A Minibinder on Ribulose-Bisphosphate Carboxylase, One Substitution at a Time

The target is ribulose-bisphosphate carboxylase from Thermotogota, and the binder is a minibinder of 69 residues.

Target sequence: MIEYETRYHFSQERFRVKYQIFEESKRAKEIAEAICVEQTIEFPIELTGNSIRENVVGKIEEIQNNHNSTVVTISYPVETVGNEPAQFFNVIMGNCSLFPNLKIIGLQLSPSIENIFPGPRYGISGLRKLLSIYNRPLLATAIKPMGLSTDQLAQMAYNLALGGVDIIKDDHGLADQPFSKFKDRVLKVTEAIHKANRETGFHTIYAPNITSNEQTMLKQAEFVKEAGSGALLVSPALSGFSSFITLRENTDLPILSHPAFLGGYLSIMDFDVLFGTIQRMIGADVVIFPNYGGRFTFSKEDCRKINHGLKKPFGSFKEIFPSPAGGMNIDSCGDIVSFYNKDVVLLIGGALHKAGADLTENVKAFKAQVEKIHVR

Starting binder sequence: SEVRRYIRHLRLIQRQIKYLARWLRNHPDDPDRESTQETLAHLIRRFAEVLPEYFEAVERRRRGGGDDD

A model of the two together, with the target as the first chain:
Amino acid sequence: MIEYETRYHFSQERFRVKYQIFEESKRAKEIAEAICVEQTIEFPIELTGNSIRENVVGKIEEIQNNHNSTVVTISYPVETVGNEPAQFFNVIMGNCSLFPNLKIIGLQLSPSIENIFPGPRYGISGLRKLLSIYNRPLLATAIKPMGLSTDQLAQMAYNLALGGVDIIKDDHGLADQPFSKFKDRVLKVTEAIHKANRETGFHTIYAPNITSNEQTMLKQAEFVKEAGSGALLVSPALSGFSSFITLRENTDLPILSHPAFLGGYLSIMDFDVLFGTIQRMIGADVVIFPNYGGRFTFSKEDCRKINHGLKKPFGSFKEIFPSPAGGMNIDSCGDIVSFYNKDVVLLIGGALHKAGADLTENVKAFKAQVEKIHVR
Amino acid sequence: SEVRRYIRHLRLIQRQIKYLARWLRNHPDDPDRESTQETLAHLIRRFAEVLPEYFEAVERRRRGGGDDD
């Protein structure tokens, strides 16, 4: 005879997940009860003993009914995670990601869960100290388009750095292409930026794209540091969140997170969770996302949620930089900084190139506008 | 200072040259050897271009008192 019971002594430490369920209230409660079982025991609850029911199964802590949805707070015992970040994601949204009309809208971590995630190495204050820039927004741009040689990209980076941009990143599409081999690009672009910094006294840093499988990504990060570059660009939805965490634990370079492939997660996670609190947990220092008013469908409210998620109190995790991309020009910089506050990395791409053929002068013009925006 | 900025730049190029020399030694059959050899040659040329500029900066500091930082 098999008994589905345990004598294990549970800590009573629990973390909380806030779900939004786009169903009427009776159906939403049924779904919430299904989540509690699905995400833990995945088993007929009536067959289990009292200790499993009380100490393993998810628990509905709060239900709030709204006009078009129901918001449910579910708590889970920390023992369901087992000190494994991948299992945390599995507990909060594993099988229930296959349910329709459901997304995570909030996380409230407990100390044991916080301790399994590295958090940001630098955050806002650390990156400002690293760059010696305390009282203004940061300015970033990309080297592009794909197809250019390493010599052409290096010349572009030199011209951009002469203008005083703070961060030059690879376009996220630049990998180990035959016309721009990764090793050669990193060495030439880094040397070109150092030349510009020597001539101007600026401190522009380069963030090469290292997105790859875990083993290659770790080797590339070590190479980037040895080559004299100051940051990394990674797309966590392409590398995997677990590989991103491993990278963060094995490098002391700041990491810029790119939104490529994250769009698929918006059906199951809200903006402040996906682009905010999760990015802080996995160890990003800067989070790139589509700005409002650009060619993607992100609204002002969506961007407000992202900015809030990156900066709100969230356990012991540092606040990190929002990096809105696109939807800006020299005339709109003031409004955009007003929206995000001075703790922002303005990522200016196409507008910088369209402003004229002299990339150095274009950067100088944008930098002058950013420096006029002297906010606390 | 200007001199310190030149020293940092030369040290960067030297570190990159050393890395590529080791990489070429350790990868005799890699298909990327030709592009890597061209990058190494590029960096050697860059070092040779920066070095006389560095000596000029040292002389400017000696005669003019140099940078104060």

Every structure and every outcome described here is computed by a structure prediction model, and none has been tested at the bench.

The starting design serves as the first template, and a variant replaces it only if it is predicted to bind better. The first variant carries His42 to Arg. His42 sits on the binder's second helix, where it rests against Lys188 of the target. With His42 to Arg, the binder is expected to bind far less tightly, so the template stays as it is. The prediction no longer settles on a convincing placement for the binder, which leaves no new contacts to read. A likely reason is charge: arginine brings a full positive charge towards a lysine that is already positive.

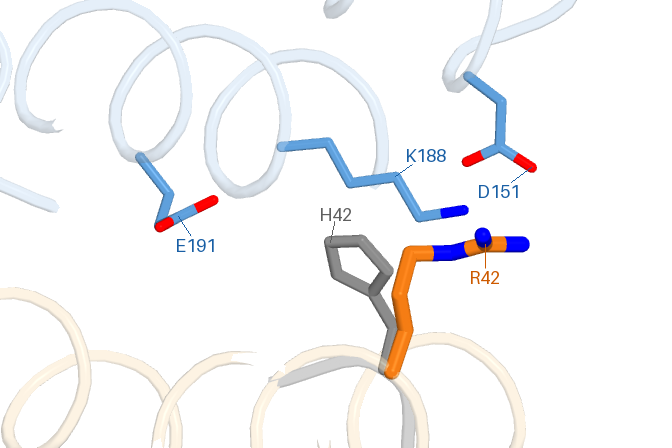
His42 to Arg, with the variant laid onto the earlier design's pose; the old side chain is gray, the new one orange, and target residues Asp151, Lys188 and Glu191 are blue. Here and below, any dashes link polar atoms that lie close in one sampled model; the description keeps to bonds found in a majority of the models.

The next variant carries Tyr6 to Arg. Tyr6 lies near the start of the binder's first helix, and its ring lies against the target's Arg198. The way I see it, Tyr6 to Arg is a large predicted loss for binding, and the template is unchanged. Again the binder has no reliable predicted position on the target. The swap probably trades a favorable contact between an aromatic ring and an arginine for two positive charges facing each other.

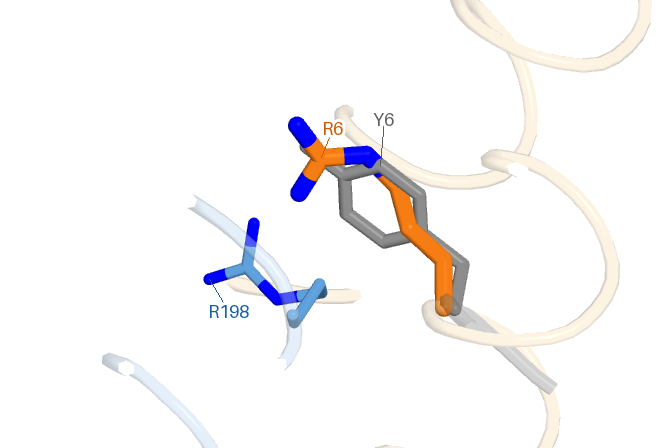
Tyr6 to Arg, with the variant laid onto the earlier design's pose, beside the target's Arg198.

The third variant carries Leu12 to Phe, further along the first helix. In the template, Leu12 nestles against the target's Glu191 and His194. The Leu12 to Phe variant is thought to leave this binder much less able to bind the target, and it is set aside. The predicted pose is too uncertain to say what the new ring touches. Both side chains are nonpolar, so the likelier problem is size: phenylalanine is bulkier, and there may be no room for it here.

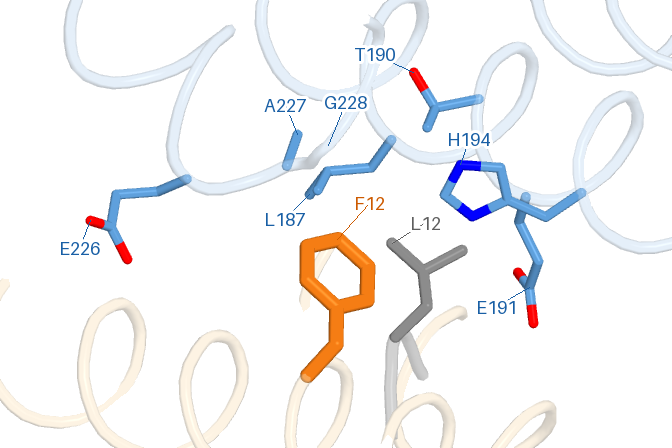
Leu12 to Phe, shown with target residues Leu187, Thr190, Glu191, His194, Glu226, Ala227 and Gly228.

Next comes Leu20 to Glu, also on the first helix. Leu20 makes nonpolar contact with the target's Leu187 and with Lys183. With Leu20 to Glu, the binder is expected to bind far less tightly, and the template carries on without it. No dependable pose comes out of the prediction. On paper, a glutamate might pair with Lys183, but any such gain evidently does not make up for the change. The probable cost is putting a charged group where a greasy one had been covering Leu187.

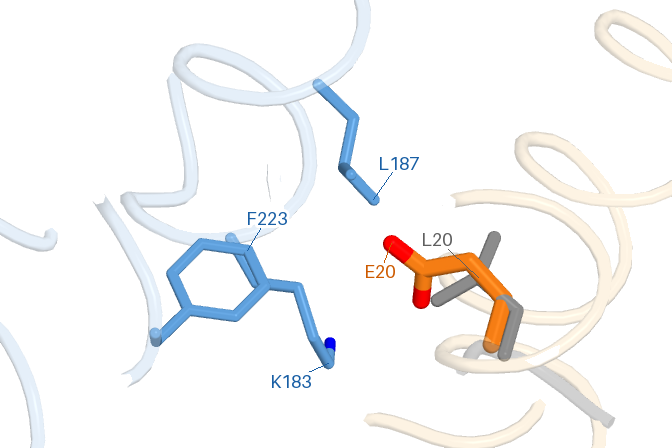
Leu20 to Glu, with the variant laid onto the earlier design's pose, near target residues Lys183, Leu187 and Phe223.

The following variant carries Arg46 to Leu, on the second helix. Arg46 forms a salt bridge with the target's Glu191, although it also sits close to two positive target residues, Lys195 and Arg198. The way I see it, Arg46 to Leu is a large predicted loss for binding, and the template stands. The variant has no trustworthy placement, so its contacts cannot be compared. Leucine would relieve the crowding of positive charges, but it cannot pair with Glu191, and losing that pairing seems to matter more.

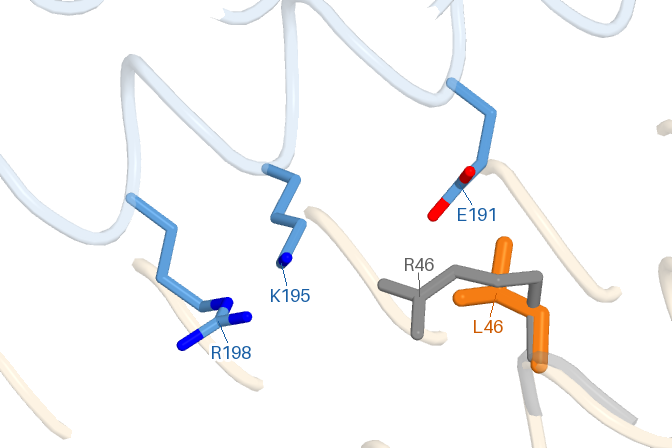
Arg46 to Leu, with the variant laid onto the earlier design's pose, near target residues Glu191, Lys195 and Arg198.

Thr36 to Leu is next, near the start of the second helix. Thr36 makes a hydrogen bond to the target's Lys183. The Thr36 to Leu variant is thought to leave this binder much better able to bind the target, so it becomes the new template. Leu36 gives up the hydrogen bond and lies against Lys183 instead. Elsewhere, the binder's Arg5 now touches Gly201 and its Asp32 touches Lys181. A lysine has a long, nonpolar stretch below its charge, and the larger, greasier leucine probably covers it better than threonine does.

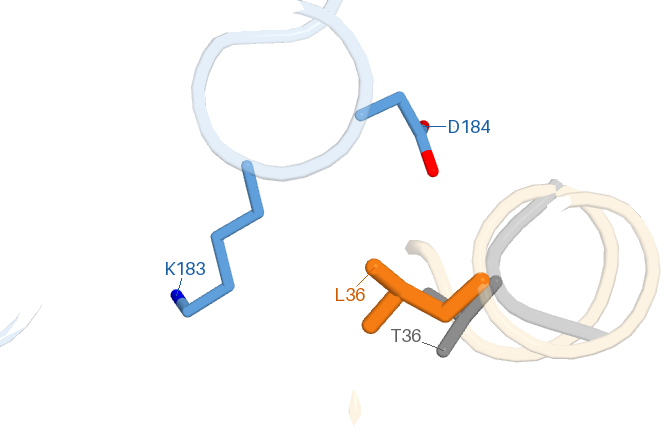
Thr36 to Leu, shown with target residues Lys183 and Asp184.

From this template, the next variant carries Arg5 to Asn, near the start of the first helix. The side chain of Arg5 hydrogen-bonds to the backbone of the target's Arg198 and also lies against Arg198 and Gly201. With Arg5 to Asn, the binder is expected to bind less tightly, and Arg5 is kept. Asn5 still touches Arg198, but the hydrogen bond and the contact with Gly201 are gone, and the binder's Leu12 and Leu43 both lose their contact with Glu191. Asparagine is polar too, so its shorter reach is the likelier fault.

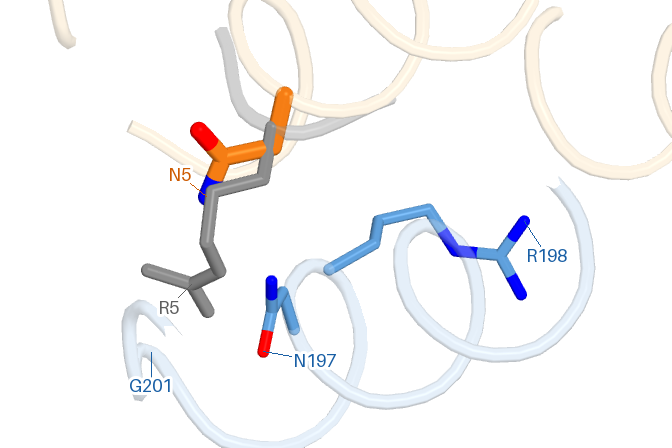
Arg5 to Asn, shown with target residues Asn197, Arg198 and Gly201.

Another variant carries Gln14 to Arg, on the first helix. Gln14 has no lasting contact with the target. The way I see it, Gln14 to Arg is a non-event for predicted binding, and the template is left alone. Arg14 makes no lasting contact either. The simplest reading is that this position is too far from the target for its side chain to matter much.

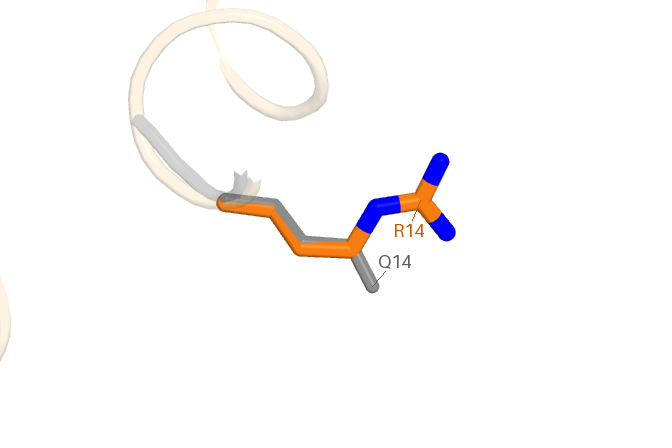
Gln14 to Arg; no target residue lies close enough to be drawn.

Pro31 to Glu moves to the loop between the first two helices. Pro31 itself makes no lasting contact with the target. The Pro31 to Glu variant is thought to leave this binder better able to bind the target, and it becomes the template. Glu31 makes no steady contact of its own here, so the gain cannot be read directly from the new side chain. The changes are in its neighbors: the binder's Asp30 and Asp32 both form salt bridges with Lys183, and Trp23 reaches Phe223. One more negative charge near the target's lysines may help, though that is only a tentative explanation.

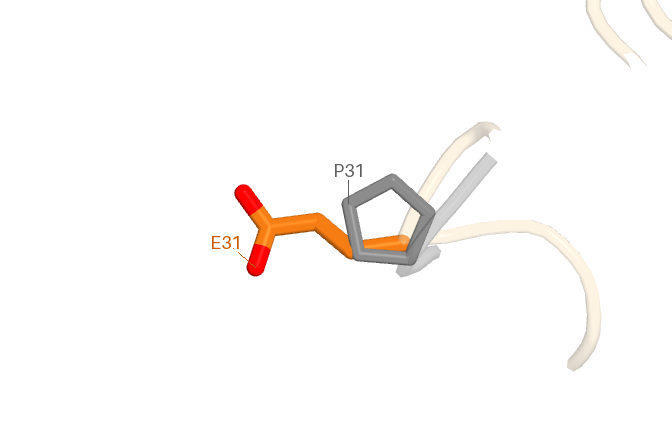
Pro31 to Glu; no target residue lies close enough to be drawn.

The next variant carries His9 to Arg, on the first helix. His9 is well connected: it hydrogen-bonds to the target's Glu191 and Arg198, and it also touches His194, Lys195 and Arg198. With His9 to Arg, the binder is expected to bind far less tightly, and His9 remains. The predicted pose falls apart, leaving no contacts to compare. Arginine could in principle pair with Glu191, but it would also set a fixed positive charge beside Lys195 and Arg198, which is the probable trouble.

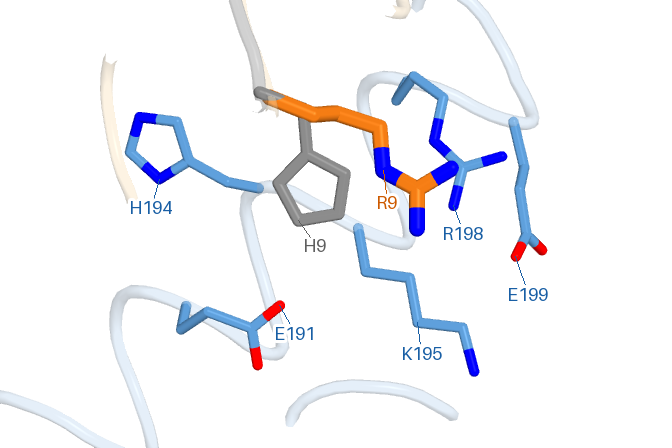
His9 to Arg, with the variant laid onto the earlier design's pose, near target residues Glu191, His194, Lys195, Arg198 and Glu199.

Asp30 to Asn returns to the loop. Asp30 holds a salt bridge with the target's Lys183. The way I see it, Asp30 to Asn is a large predicted loss for binding, and the template keeps its aspartate. Asn30 has no lasting contact with the target. The binder's Asp32 also loses its salt bridge with Lys183, Trp23 leaves Phe223 and Leu43 leaves Glu191. The two side chains are nearly the same size, so the missing negative charge is the natural suspect.

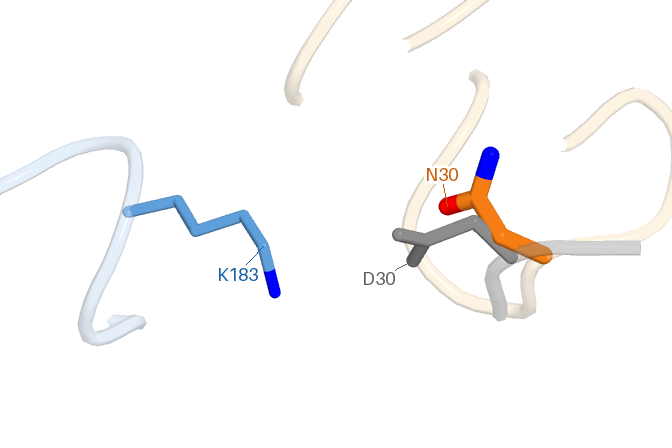
Asp30 to Asn, shown with the target's Lys183.

Ser35 to Asn comes next, at the start of the second helix. Ser35 hydrogen-bonds to the target's Asp184. The Ser35 to Asn variant is thought to leave this binder much less able to bind the target, and it is not carried forward. Asn35 only grazes Lys181 and Asp184. Nearby, Asp30 and Asp32 lose their salt bridges with Lys183, and Trp23 loses Phe223. Asparagine can also hydrogen-bond, so its extra bulk in a tight spot is a more plausible cause than its polarity.

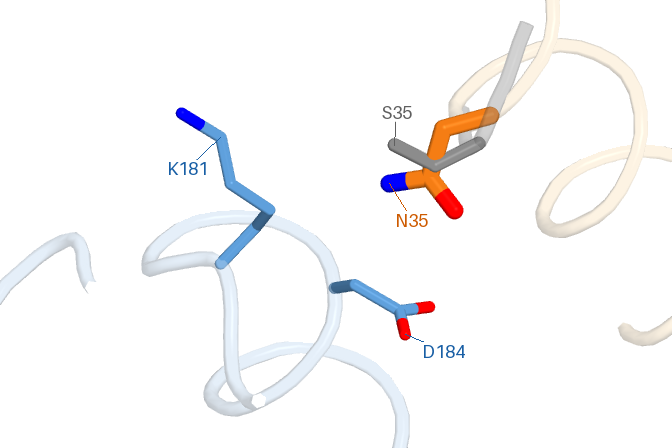
Ser35 to Asn, shown with target residues Lys181 and Asp184.

The next variant carries Tyr19 to Phe, on the first helix. Tyr19 lies against the target's Phe223 and Glu226. With Tyr19 to Phe, the binder is expected to bind more tightly, and the substitution joins the template. Phe19 touches the same two residues. Elsewhere, Ile13 loses its contact with Glu191, while Arg46 is no longer crowded against Arg198. These contacts do not fully explain the gain. Perhaps the ring does the work here, and the tyrosine's hydroxyl, which had no hydrogen bond to the target, is better left out.

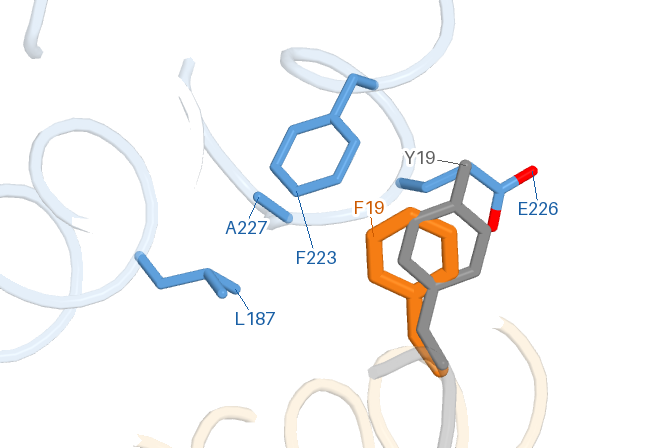
Tyr19 to Phe, shown with target residues Leu187, Phe223, Glu226 and Ala227.

Trp23 to Gln follows, near the end of the first helix. Trp23 covers the target's Lys183 and Phe223. The way I see it, Trp23 to Gln is a predicted loss for binding, and the tryptophan stays. Gln23 makes only faint contact with the same two residues. Farther off, Arg5 loses Gly201, Glu31 loses a salt bridge with Lys181, and Asp32 no longer rests against Lys181. A small polar side chain is probably a poor stand-in for a broad aromatic one beside Phe223.

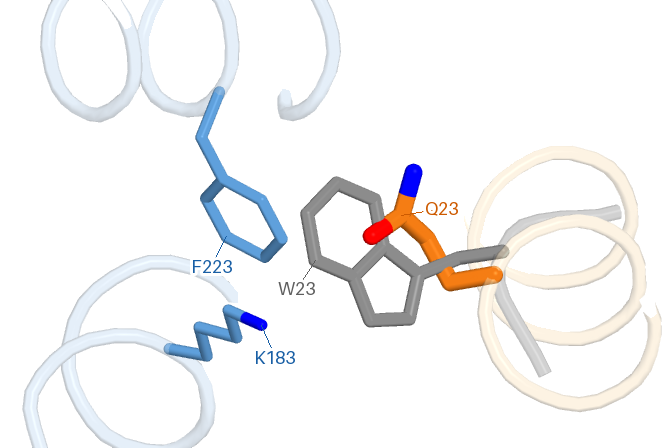
Trp23 to Gln, shown with target residues Lys183 and Phe223.

Gln16 to Leu is on the first helix as well. The side chain of Gln16 hydrogen-bonds to the target's backbone at Leu187 and Ala227, and also touches Leu187. The Gln16 to Leu variant is thought to leave this binder less able to bind the target, so the template keeps Gln16. Leu16 touches Glu191 and Ala227, Ile13 regains Glu191 and Phe19 reaches Leu187, yet Arg46 is again close to Arg198 and Asp32 loses its contact with Lys181. The added nonpolar contacts probably do not repay the lost hydrogen bonds, which leucine cannot make.

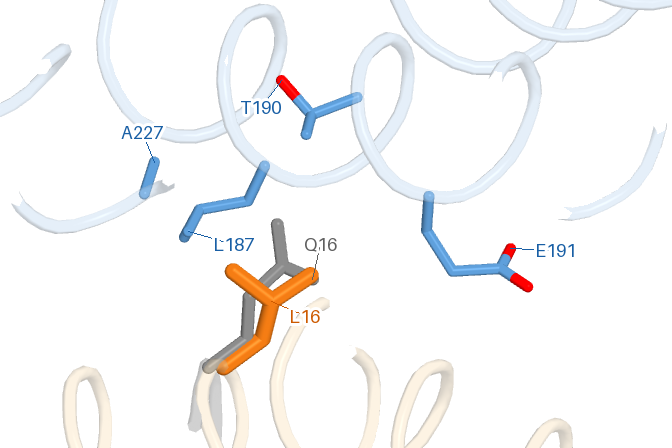
Gln16 to Leu, shown with target residues Leu187, Thr190, Glu191 and Ala227.

The best design overall is therefore the template with Thr36 to Leu, Pro31 to Glu and Tyr19 to Phe, predicted to bind far better than the starting design.

Final binder sequence: SEVRRYIRHLRLIQRQIKFLARWLRNHPDDEDRESLQETLAHLIRRFAEVLPEYFEAVERRRRGGGDDD

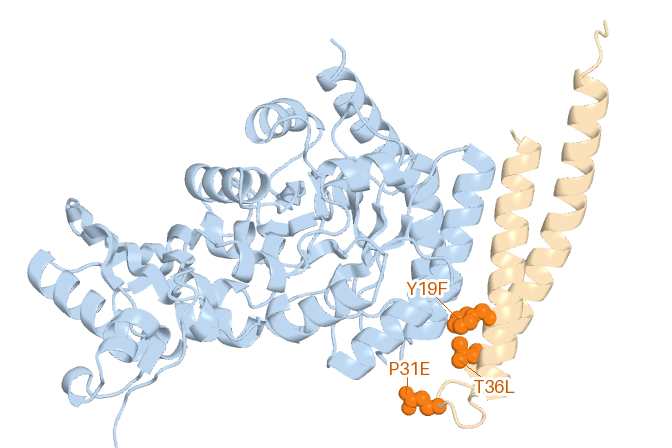
The whole final complex, with the target in pale blue, the binder in pale orange, and the side chains that differ from the start as orange spheres.

What does this target want from a binder? The predictions favor a first helix that mixes aromatic, nonpolar and hydrogen-bonding side chains. Tyr6 suits Arg198, Phe19 and Trp23 suit the area around Phe223, and Leu20 suits Leu187. Leu12 seems to need its modest size. Gln16 and Arg5 earn their places by hydrogen-bonding to the target's backbone, and His9 by its contacts with Glu191 and Arg198.

In the loop, the predictions favor negative charge facing Lys181 and Lys183. The case is strongest for Asp30, less direct for Glu31, and untested for Asp32. On the second helix, they favor a small Ser35 by Asp184, a nonpolar Leu36 against Lys183, an uncharged or weakly charged residue such as His42 by Lys188, and a positive Arg46 paired with Glu191.

What to avoid follows from the same comparisons. Extra arginines at positions 6, 9 and 42, all near positive target residues, are each predicted to be very costly, whereas one at position 14, away from the target, changes little. Added bulk at 12 and 35 is also predicted to hurt, as is a charge at 20. A greasy side chain is no cure-all: leucine helps at 36 but hurts at 16 and 46, where it replaces a side chain whose hydrogen bonds or charge appear to matter.